# Swapping side chains on a nanobody against a DUF2442 protein

Target, a DUF2442 domain-containing protein from Pseudomonadota: MFPDVIAVETLPDYCLLLTFANNEQKRFDMKPYLHATVFQPLKDPNIFNRAHVDYGTVAWSDDIDIAPETLYSLSV

Starting binder, a nanobody of 120 residues: QVQLQESGGGSVQAGGSLRLSCVASGSLFNEYFMDWYRQAPGKQRELVAGISNDGSTYYGDFVKGRFTISRDNAKNTVYLQMDSLKPEDTAVYYCAAIHVTARNRLESYWGHGTQVTVSS

A model of the two together, with the target as the first chain:
Amino acid sequence: MFPDVIAVETLPDYCLLLTFANNEQKRFDMKPYLHATVFQPLKDPNIFNRAHVDYGTVAWSDDIDIAPETLYSLSV
Amino acid sequence: QVQLQESGGGSVQAGGSLRLSCVASGSLFNEYFMDWYRQAPGKQRELVAGISNDGSTYYGDFVKGRFTISRDNAKNTVYLQMDSLKPEDTAVYYCAAIHVTARNRLESYWGHGTQVTVSS
């Protein structure tokens, strides 16, 4: 079972600083995945900075998010 | 759910080469970004290389041209050619499949890893 995300902060260069329910803080680099067409709008910092916690994970909108286990697995 | 099987790891002298392979099950391989990560004991896991579903590549800063990622969609396989290996490349190397689902969710699936050991 993977811990929920309880807080997110955006960092420079399309990174996220994540706080998990188990008190770990980890950084997630979104940059490689911005190549995907559906994520290209996130290249605009005004859109990227809308990242927020939603149901234990991070979303930018109702239609753009990351699986919680993916955030935990890919963050360092 | 996709199953990933890494192979090609082993021991090599510094300056040597290895080629890692990762075979993915299922019919969705063409949709995946395929990444290689590595983790040495006591260190954080780090991105080595990745290749998008359209063939575009990306590399971790430490690679500096020494490694080349490629994919063969007909064989459901991603490769990592590792040249000019150094002792600091010693790690477990993991294959990951990254999928952007139809609902625009980023999901990941992971292999069990293959050991690479580089002797001085």
């Amino acid at each position: 079972m993977f811990p929920d995300v309880i807080a997110v902060e955006t960092l420079p260069d399309y990174c996220l600083l994540l706080t998990f329910a188990n008190n770990e803080q980890k950084r997630f680099d979104m940059k490689p995945y911005l190549h995907a067409t559906v994520f290209q709008p996130l290249k605009d910092p005004n859109i990227f900075n809308r990242a927020h916690v939603d149901y234990g994970t991070v979303a930018w909108s109702d239609d753009i998010d990351i699986a919680p286990e993916t955030l935990y697995s890919l963050s360092v | 759910q996709v199953q990933l099987q890494e192979s090609g790891g082993g021991s090599v002298q510094a300056g040597g080469s290895l080629r890692l392979s990762c075979v993915a099950s299922g019919s969705l391989f063409n949709e995946y970004f395929m990444d290689w990560y590595r983790q040495a004991p006591g260190k954080q896991r780090e991105l080595v290389a990745g290749i998008s579903n359209d063939g575009s590549t990306y590399y971790g800063d430490f690679v500096k041209g020494r490694f080349t990622i490629s994919r063969d969609n007909a064989k459901n396989t991603v490769y990592l050619q590792m040249d000019s290996l150094k002792p600091e490349d010693t790690a477990v190397y993991y294959c990951a499949a990254i999928h952007v689902t139809a609902r625009n969710r980023l999901e990941s699936y992971w292999g069990h890893g293959t050991q690479v050991t580089v002797s001085s």

Residues are numbered sequentially along each chain as shown, so nanobody positions do not follow an antibody numbering scheme.

The site on the target combines three kinds of surface. One helical stretch offers P32, Y33 and H35, with V38 and F39 further along. A strand carries D65 and I66, running into A67. A second helical stretch supplies T70, S73 and L74. The binder reaches them with its three CDR loops and a few framework residues.

Structures and outcomes alike are computed here, never measured, so whether any of these designs really binds is unknown. Each design is compared with the running best, which at first is the starting binder.

## 1. I98->Q

Problem: I98 sits in CDR3 of the binder. What does the swap I98->Q, from a greasy side chain to a polar one, do?

Solution: The swap is predicted to destabilize the complex, and the starting binder remains the running best. I98 packs against the target's Y33 and L74, and Q98 still touches both. The likely cost is polarity: an amide is a poorer partner than isoleucine for a tyrosine ring and a leucine.

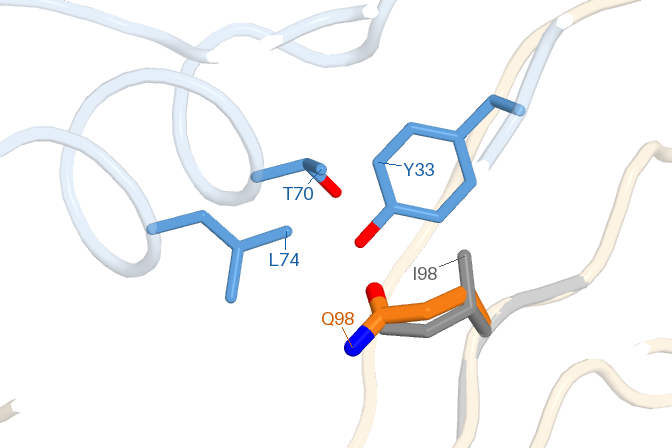
Close-up of I98->Q with target residues Y33, T70 and L74; the old side chain is gray, the new one orange and the target blue. Throughout, dashed lines are the polar contacts of just the one model drawn; the text follows the consensus of the predictions, so the two can differ.

## 2. S56->R + R105->I

Problem: One swap puts a positive charge into CDR2 (S56->R), while the other removes one from CDR3 (R105->I). How does the pair fare?

Solution: Together they are expected to hurt badly, and the running best stays. R56 keeps the hydrogen bond and packing that S56 has with the target's H35. R105 has a salt bridge with D65, which I105 cannot form; it packs on I66 and A67 instead. Binder residues F33, D54 and N104 each lose a contact too. The missing charge pair is a plausible cause, but the two swaps are not separated.

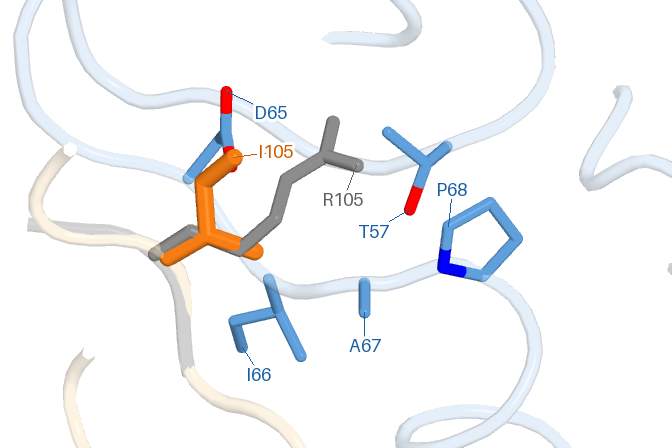
Close-up of R105->I with target residues T57, D65, I66, A67 and P68.

## 3. L106->D

Problem: L106 lies near the tip of CDR3. What follows from L106->D, which trades a greasy side chain for a charged one?

Solution: This swap is predicted to be severely harmful, so the running best is unchanged. L106 packs among the target's Y33, F39, I66 and T70, while its backbone bonds to D65, A67 and T70. For D106 the model offers no trustworthy placement, so its contacts cannot be read. A negative charge probably suits neither that greasy pocket nor the neighborhood of D65.

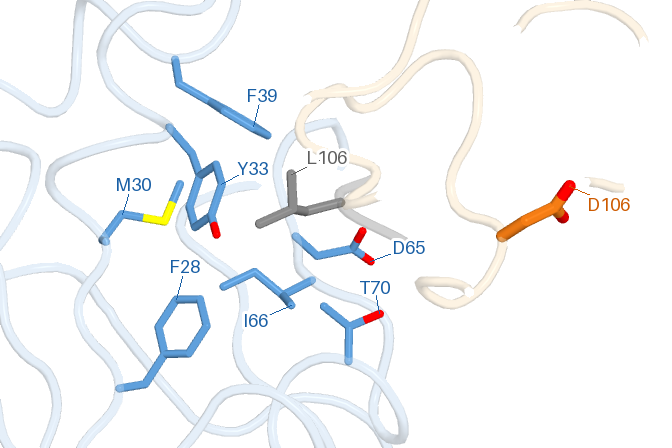
Close-up of L106->D, laid onto the earlier design's pose, with target residues F28, M30, Y33, F39, D65, I66 and T70.

## 4. S56->Y

Problem: Position 56 in CDR2 comes up again, now with an aromatic ring: S56->Y. What changes?

Solution: The swap is predicted to stabilize the complex, and this design becomes the running best. S56 both hydrogen-bonds to and packs on the target's H35; Y56 keeps only the packing. The larger aromatic surface against the histidine ring may outweigh the lost hydrogen bond.

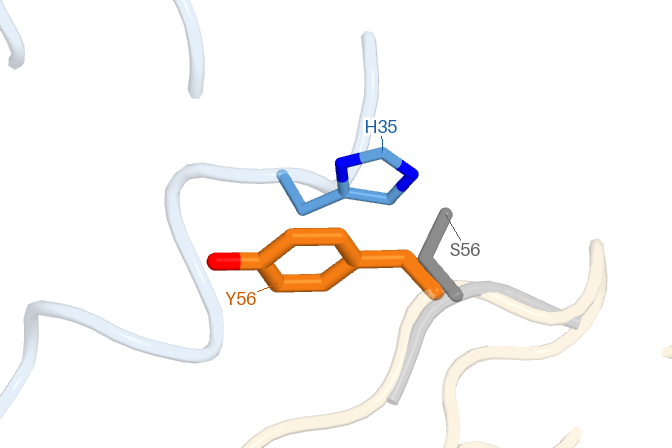
Close-up of S56->Y with target residue H35.

## 5. Y58->W + L106->R

Problem: Y58->W enlarges a CDR2 ring, and L106->R puts a long positive side chain in CDR3. What do they do together?

Solution: The pair is expected to hurt a great deal, and the S56->Y design stays the running best. Before the swaps, Y58 packs on the target's P32, and L106 fills a pocket lined by M30, Y33, F39 and I66. Afterwards neither residue can be placed with confidence. Charge in a greasy pocket is a likely problem, though the share owed to W58 is unknown.

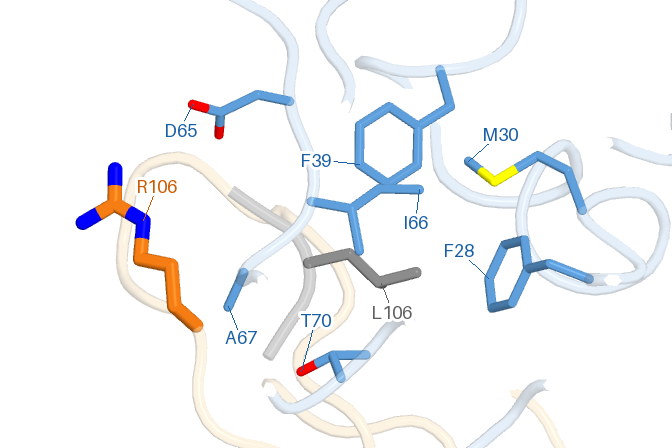
Close-up of L106->R, laid onto the earlier design's pose, with target residues F28, M30, F39, D65, I66, A67 and T70.

## 6. D54->F

Problem: D54 is in CDR2, close to Y56. What does D54->F do, with a ring in place of an acid?

Solution: It is predicted to be strongly harmful, and the running best holds. D54 hydrogen-bonds to the target's H35, whereas F54 packs on that same residue. In this version of the binder, the packing seems not to repay the lost polar contact.

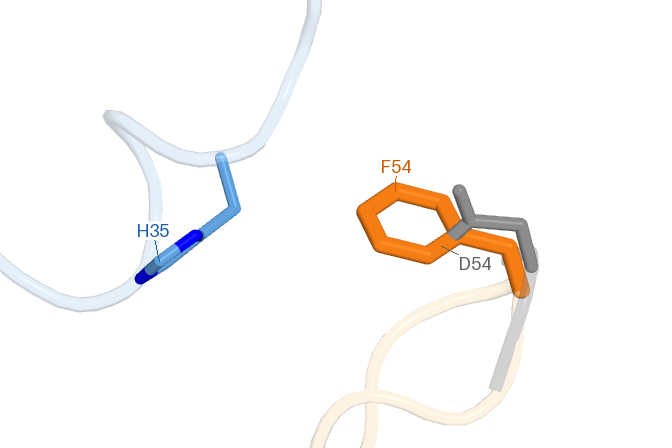
Close-up of D54->F with target residue H35.

## 7. Y58->F

Problem: Y58->F removes a single hydroxyl from CDR2. Does it matter?

Solution: By itself the swap is predicted to destabilize the complex, and the running best stays. Both Y58 and F58 pack on the target's P32, so the contacts do not explain the loss.

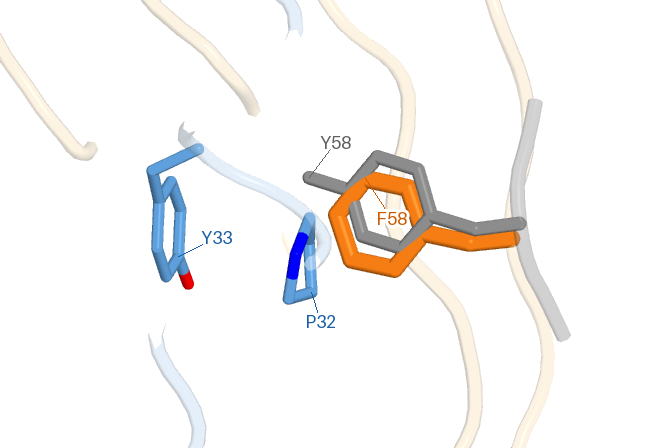
Close-up of Y58->F with target residues P32 and Y33.

## 8. R105->M + L106->Y + S108->T

Problem: Three swaps rewrite much of CDR3: R105->M, L106->Y and S108->T. How does the loop respond?

Solution: The trio is predicted to be very harmful, and the running best is kept. M105 takes over much of the old role of L106, packing on the target's Y33, F39, I66 and T70 and pairing through its backbone with D65 and A67. Y106 is left with only slight contact, and T108 loses its backbone hydrogen bond to T70. The salt bridge from R105 to D65 is gone, which probably costs something, but no single swap can be blamed.

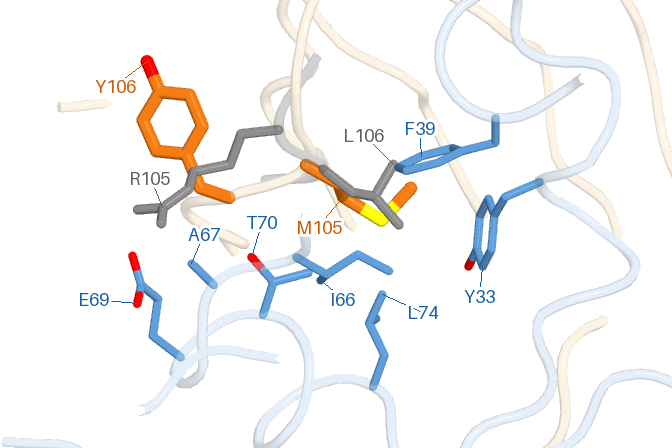
Close-up of R105->M and L106->Y with target residues Y33, F39, I66, A67, E69, T70 and L74.

## 9. D35->Q + I98->R + R105->K

Problem: D35->Q neutralizes an acid in CDR1, I98->R adds a charge in CDR3, and R105->K keeps a charge there. What is the net effect?

Solution: The combination is expected to hurt severely, so the running best does not move. Beforehand, D35 hydrogen-bonds to the target's Y33, I98 packs on Y33 and L74, and R105 pairs with D65. None of the three new side chains has a reliable predicted position. Charge at 98, beside greasy partners, is one suspect, but this design cannot show whether lysine alone would serve at 105.

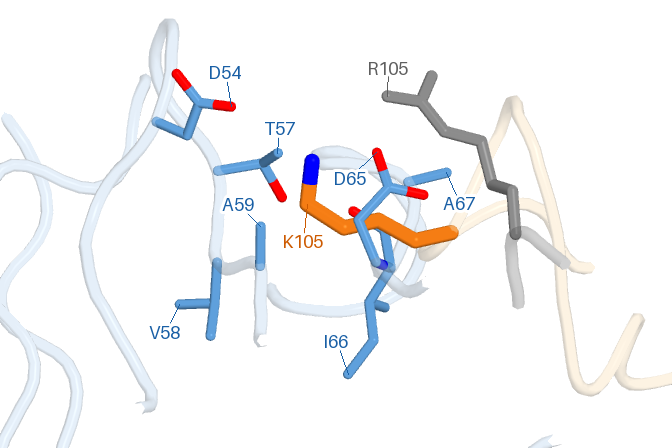
Close-up of R105->K, laid onto the earlier design's pose, with target residues D54, T57, V58, A59, D65, I66 and A67.

## 10. R105->Y

Problem: Here position 105 in CDR3 changes alone, R105->Y. What happens when a ring replaces the charge?

Solution: The swap is predicted to destabilize the complex strongly, and the running best remains. Y105 still packs on the target's D65, I66 and A67, but the salt bridge to D65 disappears. The backbone pairing of N104 and L106 with D65 goes as well. Since the packing survives, the lost charge pair is a reasonable explanation.

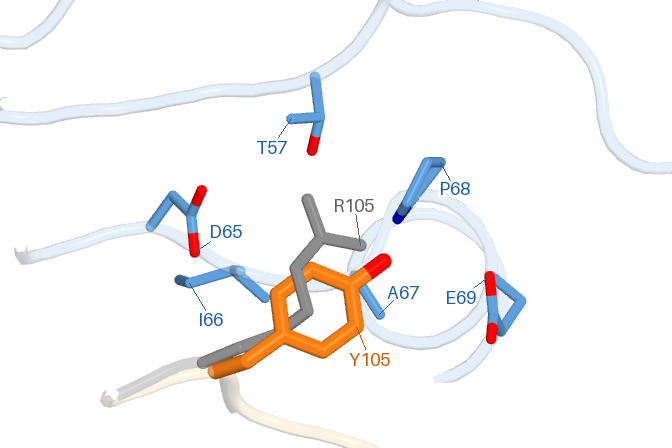
Close-up of R105->Y with target residues T57, D65, I66, A67, P68 and E69.

## 11. E107->R

Problem: E107->R reverses the charge next to L106 in CDR3. What does that do?

Solution: It is predicted to be very harmful, and the running best stands. E107 makes only light contact with the target's A67 and T70. R107 packs on A67 and gains a salt bridge with E69, yet the backbone of L106 loses its hydrogen bond to T70. The new charge pair apparently does not pay for that disturbance.

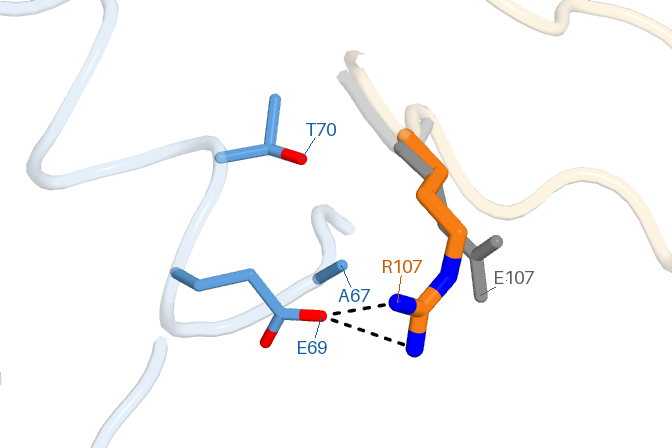
Close-up of E107->R with target residues A67, E69 and T70.

## 12. F29->S + Y58->F

Problem: Y58->F returns, now joined by F29->S in CDR1. Does the company change the result?

Solution: The pair is predicted to be helpful and becomes the running best. F58 packs on the target's P32 and now Y33. Position 29 has no steady target contact before or after, but the binder's E31 gains packing on A36 and hydrogen bonds to T37. Y58->F alone is predicted to be harmful in the same background, so F29->S makes the difference here, perhaps indirectly through the CDR1 loop.

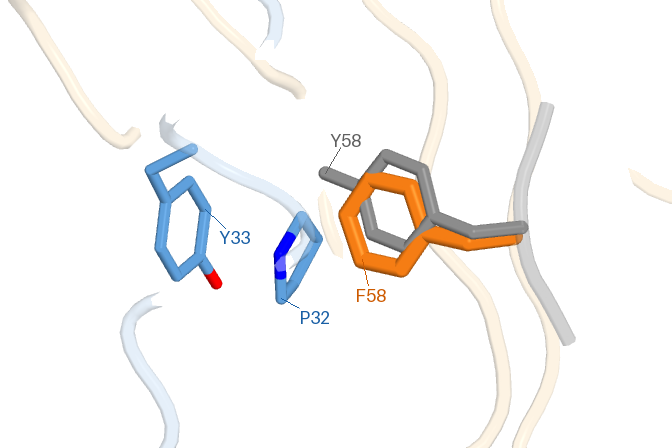
Close-up of Y58->F with target residues P32 and Y33.

## 13. S52->G + L106->F + E107->G

Problem: S52->G trims CDR2, while L106->F and E107->G alter neighbors in CDR3. Where does this lead?

Solution: The three swaps are expected to hurt heavily, and the running best stays. F106 keeps the backbone bonds of L106 and packs on the target's F28, Y33, F39, I66 and T70. Even so, N104 loses its backbone pairing with D65, and R105 no longer packs on I66. Added flexibility from two glycines may contribute, but the swaps are not separated.

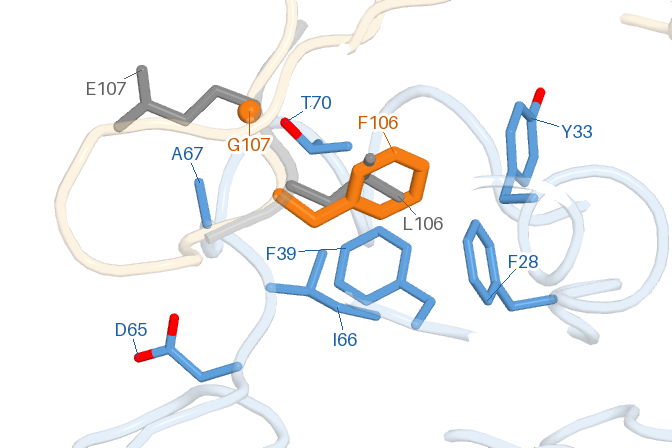
Close-up of L106->F and E107->G with target residues F28, Y33, F39, D65, I66, A67 and T70.

## 14. F33->V + Y56->M + S108->H

Problem: One swap falls in each CDR: F33->V, Y56->M and S108->H. What do they do together?

Solution: The set is predicted to be strongly harmful, leaving the running best in place. V33 loses the target's H35 and A36 but reaches P32, and M56 has no steady contact where Y56 packs on H35. H108 gains contacts with E69 and S73. Giving up two aromatic rings beside H35 probably outweighs that gain, though individual shares are unknown.

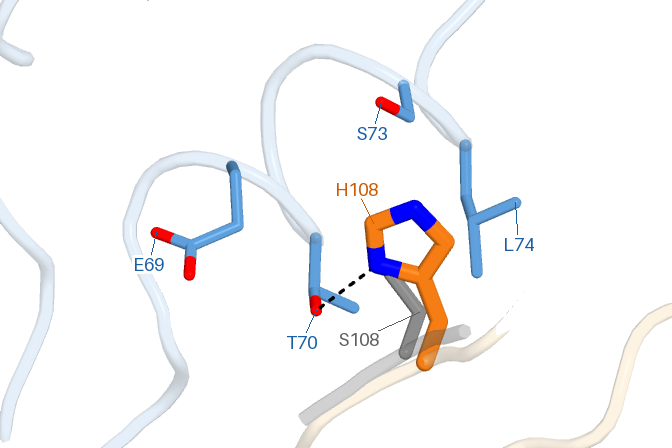
Close-up of S108->H with target residues E69, T70, S73 and L74.

## 15. D35->E + D54->F + S108->V

Problem: D35->E lengthens an acid in CDR1, D54->F reappears in CDR2, and S108->V makes CDR3 greasier. How do they combine?

Solution: The trio is predicted to stabilize the complex and becomes the running best. E35 keeps the hydrogen bond to the target's Y33 and adds packing on it. F54 gives up a hydrogen bond to H35 but packs on H35 and A36. V108 loses a side-chain hydrogen bond to T70, keeps the backbone one, and packs on E69, T70 and L74. Extra greasy contact may be the common thread, but no swap earns the credit alone.

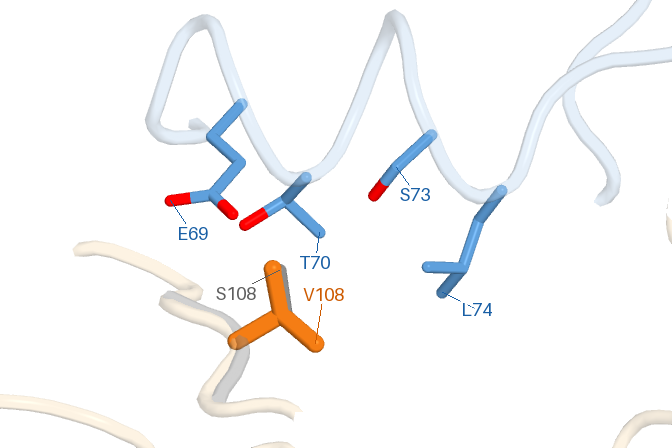
Close-up of S108->V with target residues E69, T70, S73 and L74.

## 16. E35->F + F58->V

Problem: E35->F replaces the CDR1 acid with a ring, and F58->V shrinks a ring in CDR2. What is the effect?

Solution: Together they are predicted to be very harmful, and the running best is unchanged. F35 still packs on the target's Y33 but cannot make the hydrogen bond of E35. V58 has no steady contact where F58 packs on P32. Lost polarity at one position and lost size at the other both fit the result.

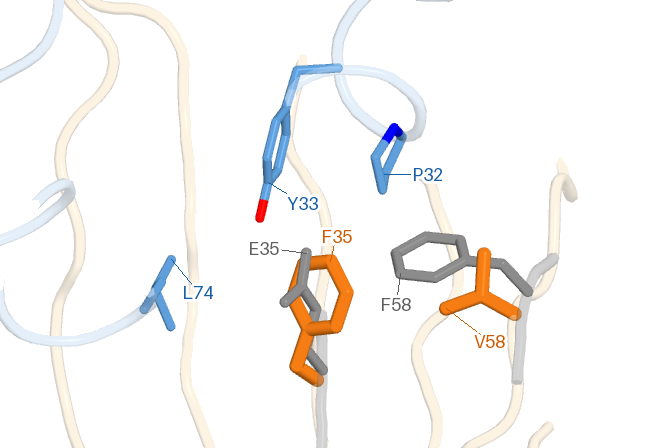
Close-up of E35->F and F58->V with target residues P32, Y33 and L74.

## 17. I98->L + R105->L + L106->P

Problem: Three CDR3 swaps arrive together: I98->L, R105->L and L106->P. What becomes of the loop?

Solution: The combination is expected to hurt severely, and the running best stays. No dependable placement is predicted for any of the three. Beforehand, R105 has its salt bridge with the target's D65, and L106 pairs through its backbone with D65 and A67. Leucine cannot replace the charge, and proline lacks the backbone NH that such pairing commonly uses, so either could be at fault.

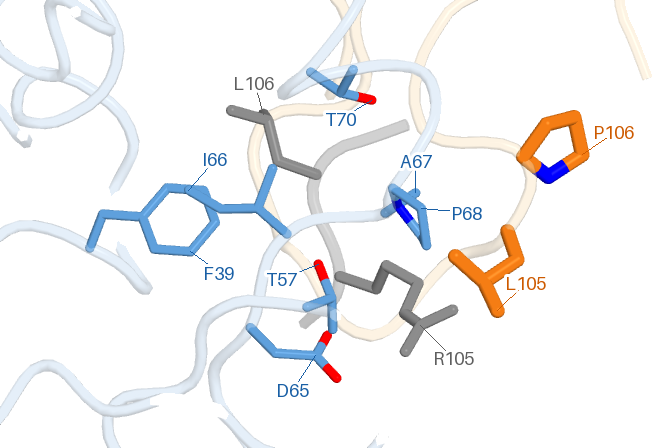
Close-up of L106->P and R105->L, laid onto the earlier design's pose, with target residues F39, T57, D65, I66, A67, P68 and T70.

## 18. E31->R

Problem: E31->R reverses a charge in CDR1. What does it do alone?

Solution: The swap is predicted to be harmful, and the running best holds. E31 packs on the target's A36 and T37 and hydrogen-bonds to T37, while R31 has no steady contact. F54 also loses A36, and L106 loses its packing on T70. The lost hydrogen bonds are a likely cause.

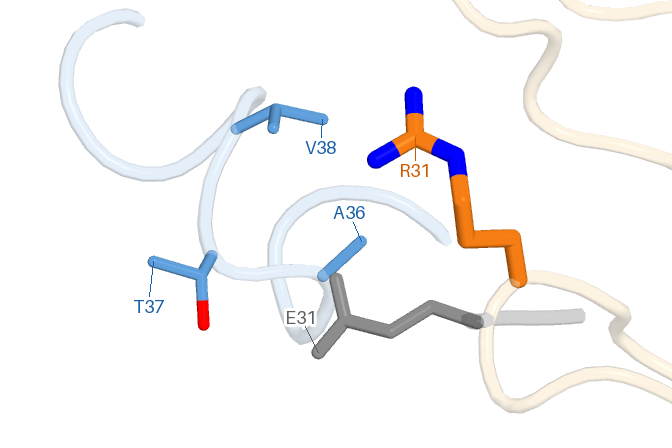
Close-up of E31->R with target residues A36, T37 and V38.

## 19. F33->M + F54->R + Y56->F

Problem: F33->M and F54->R remove rings from CDR1 and CDR2, and Y56->F removes a hydroxyl. How does the design fare?

Solution: This trio is predicted to destabilize the complex strongly, so it is not carried forward. M33 loses the target's A36, and R54 exchanges packing on H35 and A36 for a hydrogen bond to the backbone of H35. F56 keeps its packing on H35 but loses P32 and the hydrogen bond to H35. Less aromatic and greasy contact is a fair reading, with the shares unresolved.

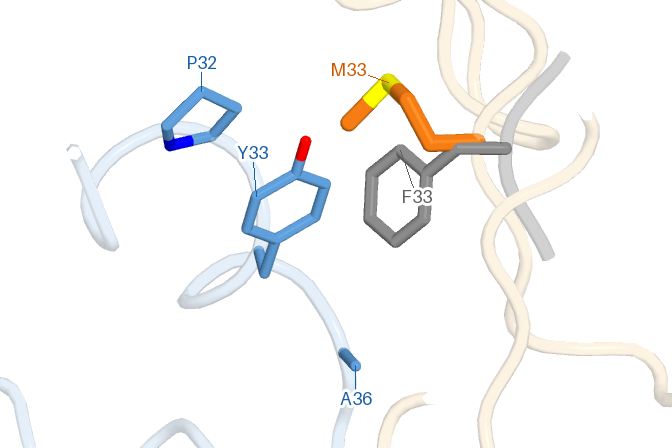
Close-up of F33->M with target residues P32, Y33 and A36.

## The overall best

The best design is the one from section 15. It carries F29->S, D35->E, D54->F, S56->Y, Y58->F and S108->V, and it is predicted to be far better than the starting binder.

Final binder: QVQLQESGGGSVQAGGSLRLSCVASGSLSNEYFMEWYRQAPGKQRELVAGISNFGYTFYGDFVKGRFTISRDNAKNTVYLQMDSLKPEDTAVYYCAAIHVTARNRLEVYWGHGTQVTVSS

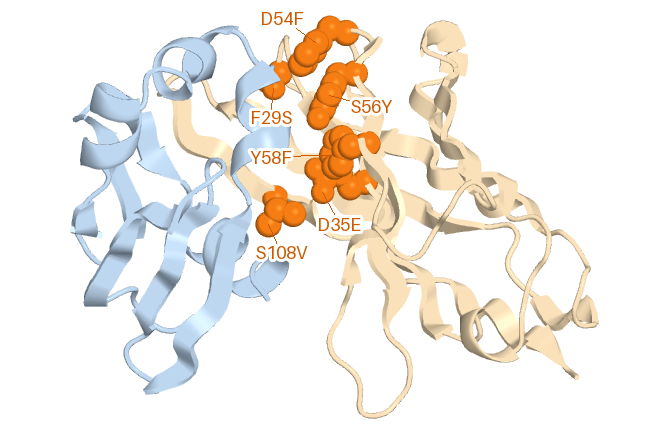
The whole final complex, with the target pale blue, the binder pale orange, and the side chains that differ from the start as orange spheres.

## What this target wants from a binder

The predictions favor a CDR3 built around R105 and L106. Position 105 should be arginine, facing the target's D65: tyrosine alone is predicted to hurt badly, and every combination that replaces the arginine does too. Lysine was never tried alone. Position 106 wants a greasy side chain among M30, Y33, F39 and I66, with its backbone free to pair with D65 and A67. Aspartate alone is strongly disfavored there; arginine, tyrosine, phenylalanine and proline fail only in company, so their own effects are less certain. Near these residues, I98 is better greasy than polar, and E107 should not become arginine.

Around P32, Y33 and H35, the predictions favor aromatic rings at 33, 54, 56 and 58. The support is clearest for tyrosine at 56. Phenylalanine at 54 and 58 depends on context, since each is predicted to hurt alone and appears in a helpful combination later. An acid suits positions 31 and 35, where it can hydrogen-bond to T37 and Y33. Valine at 108 looks promising beside T70 and L74, but it was only tested with other swaps.

What to avoid, on these predictions, is charge in the greasy pocket, loss of the partner for D65, and any change that disturbs the backbone pairing of CDR3. A new contact is not enough by itself: several designs gain one and are still predicted to be worse.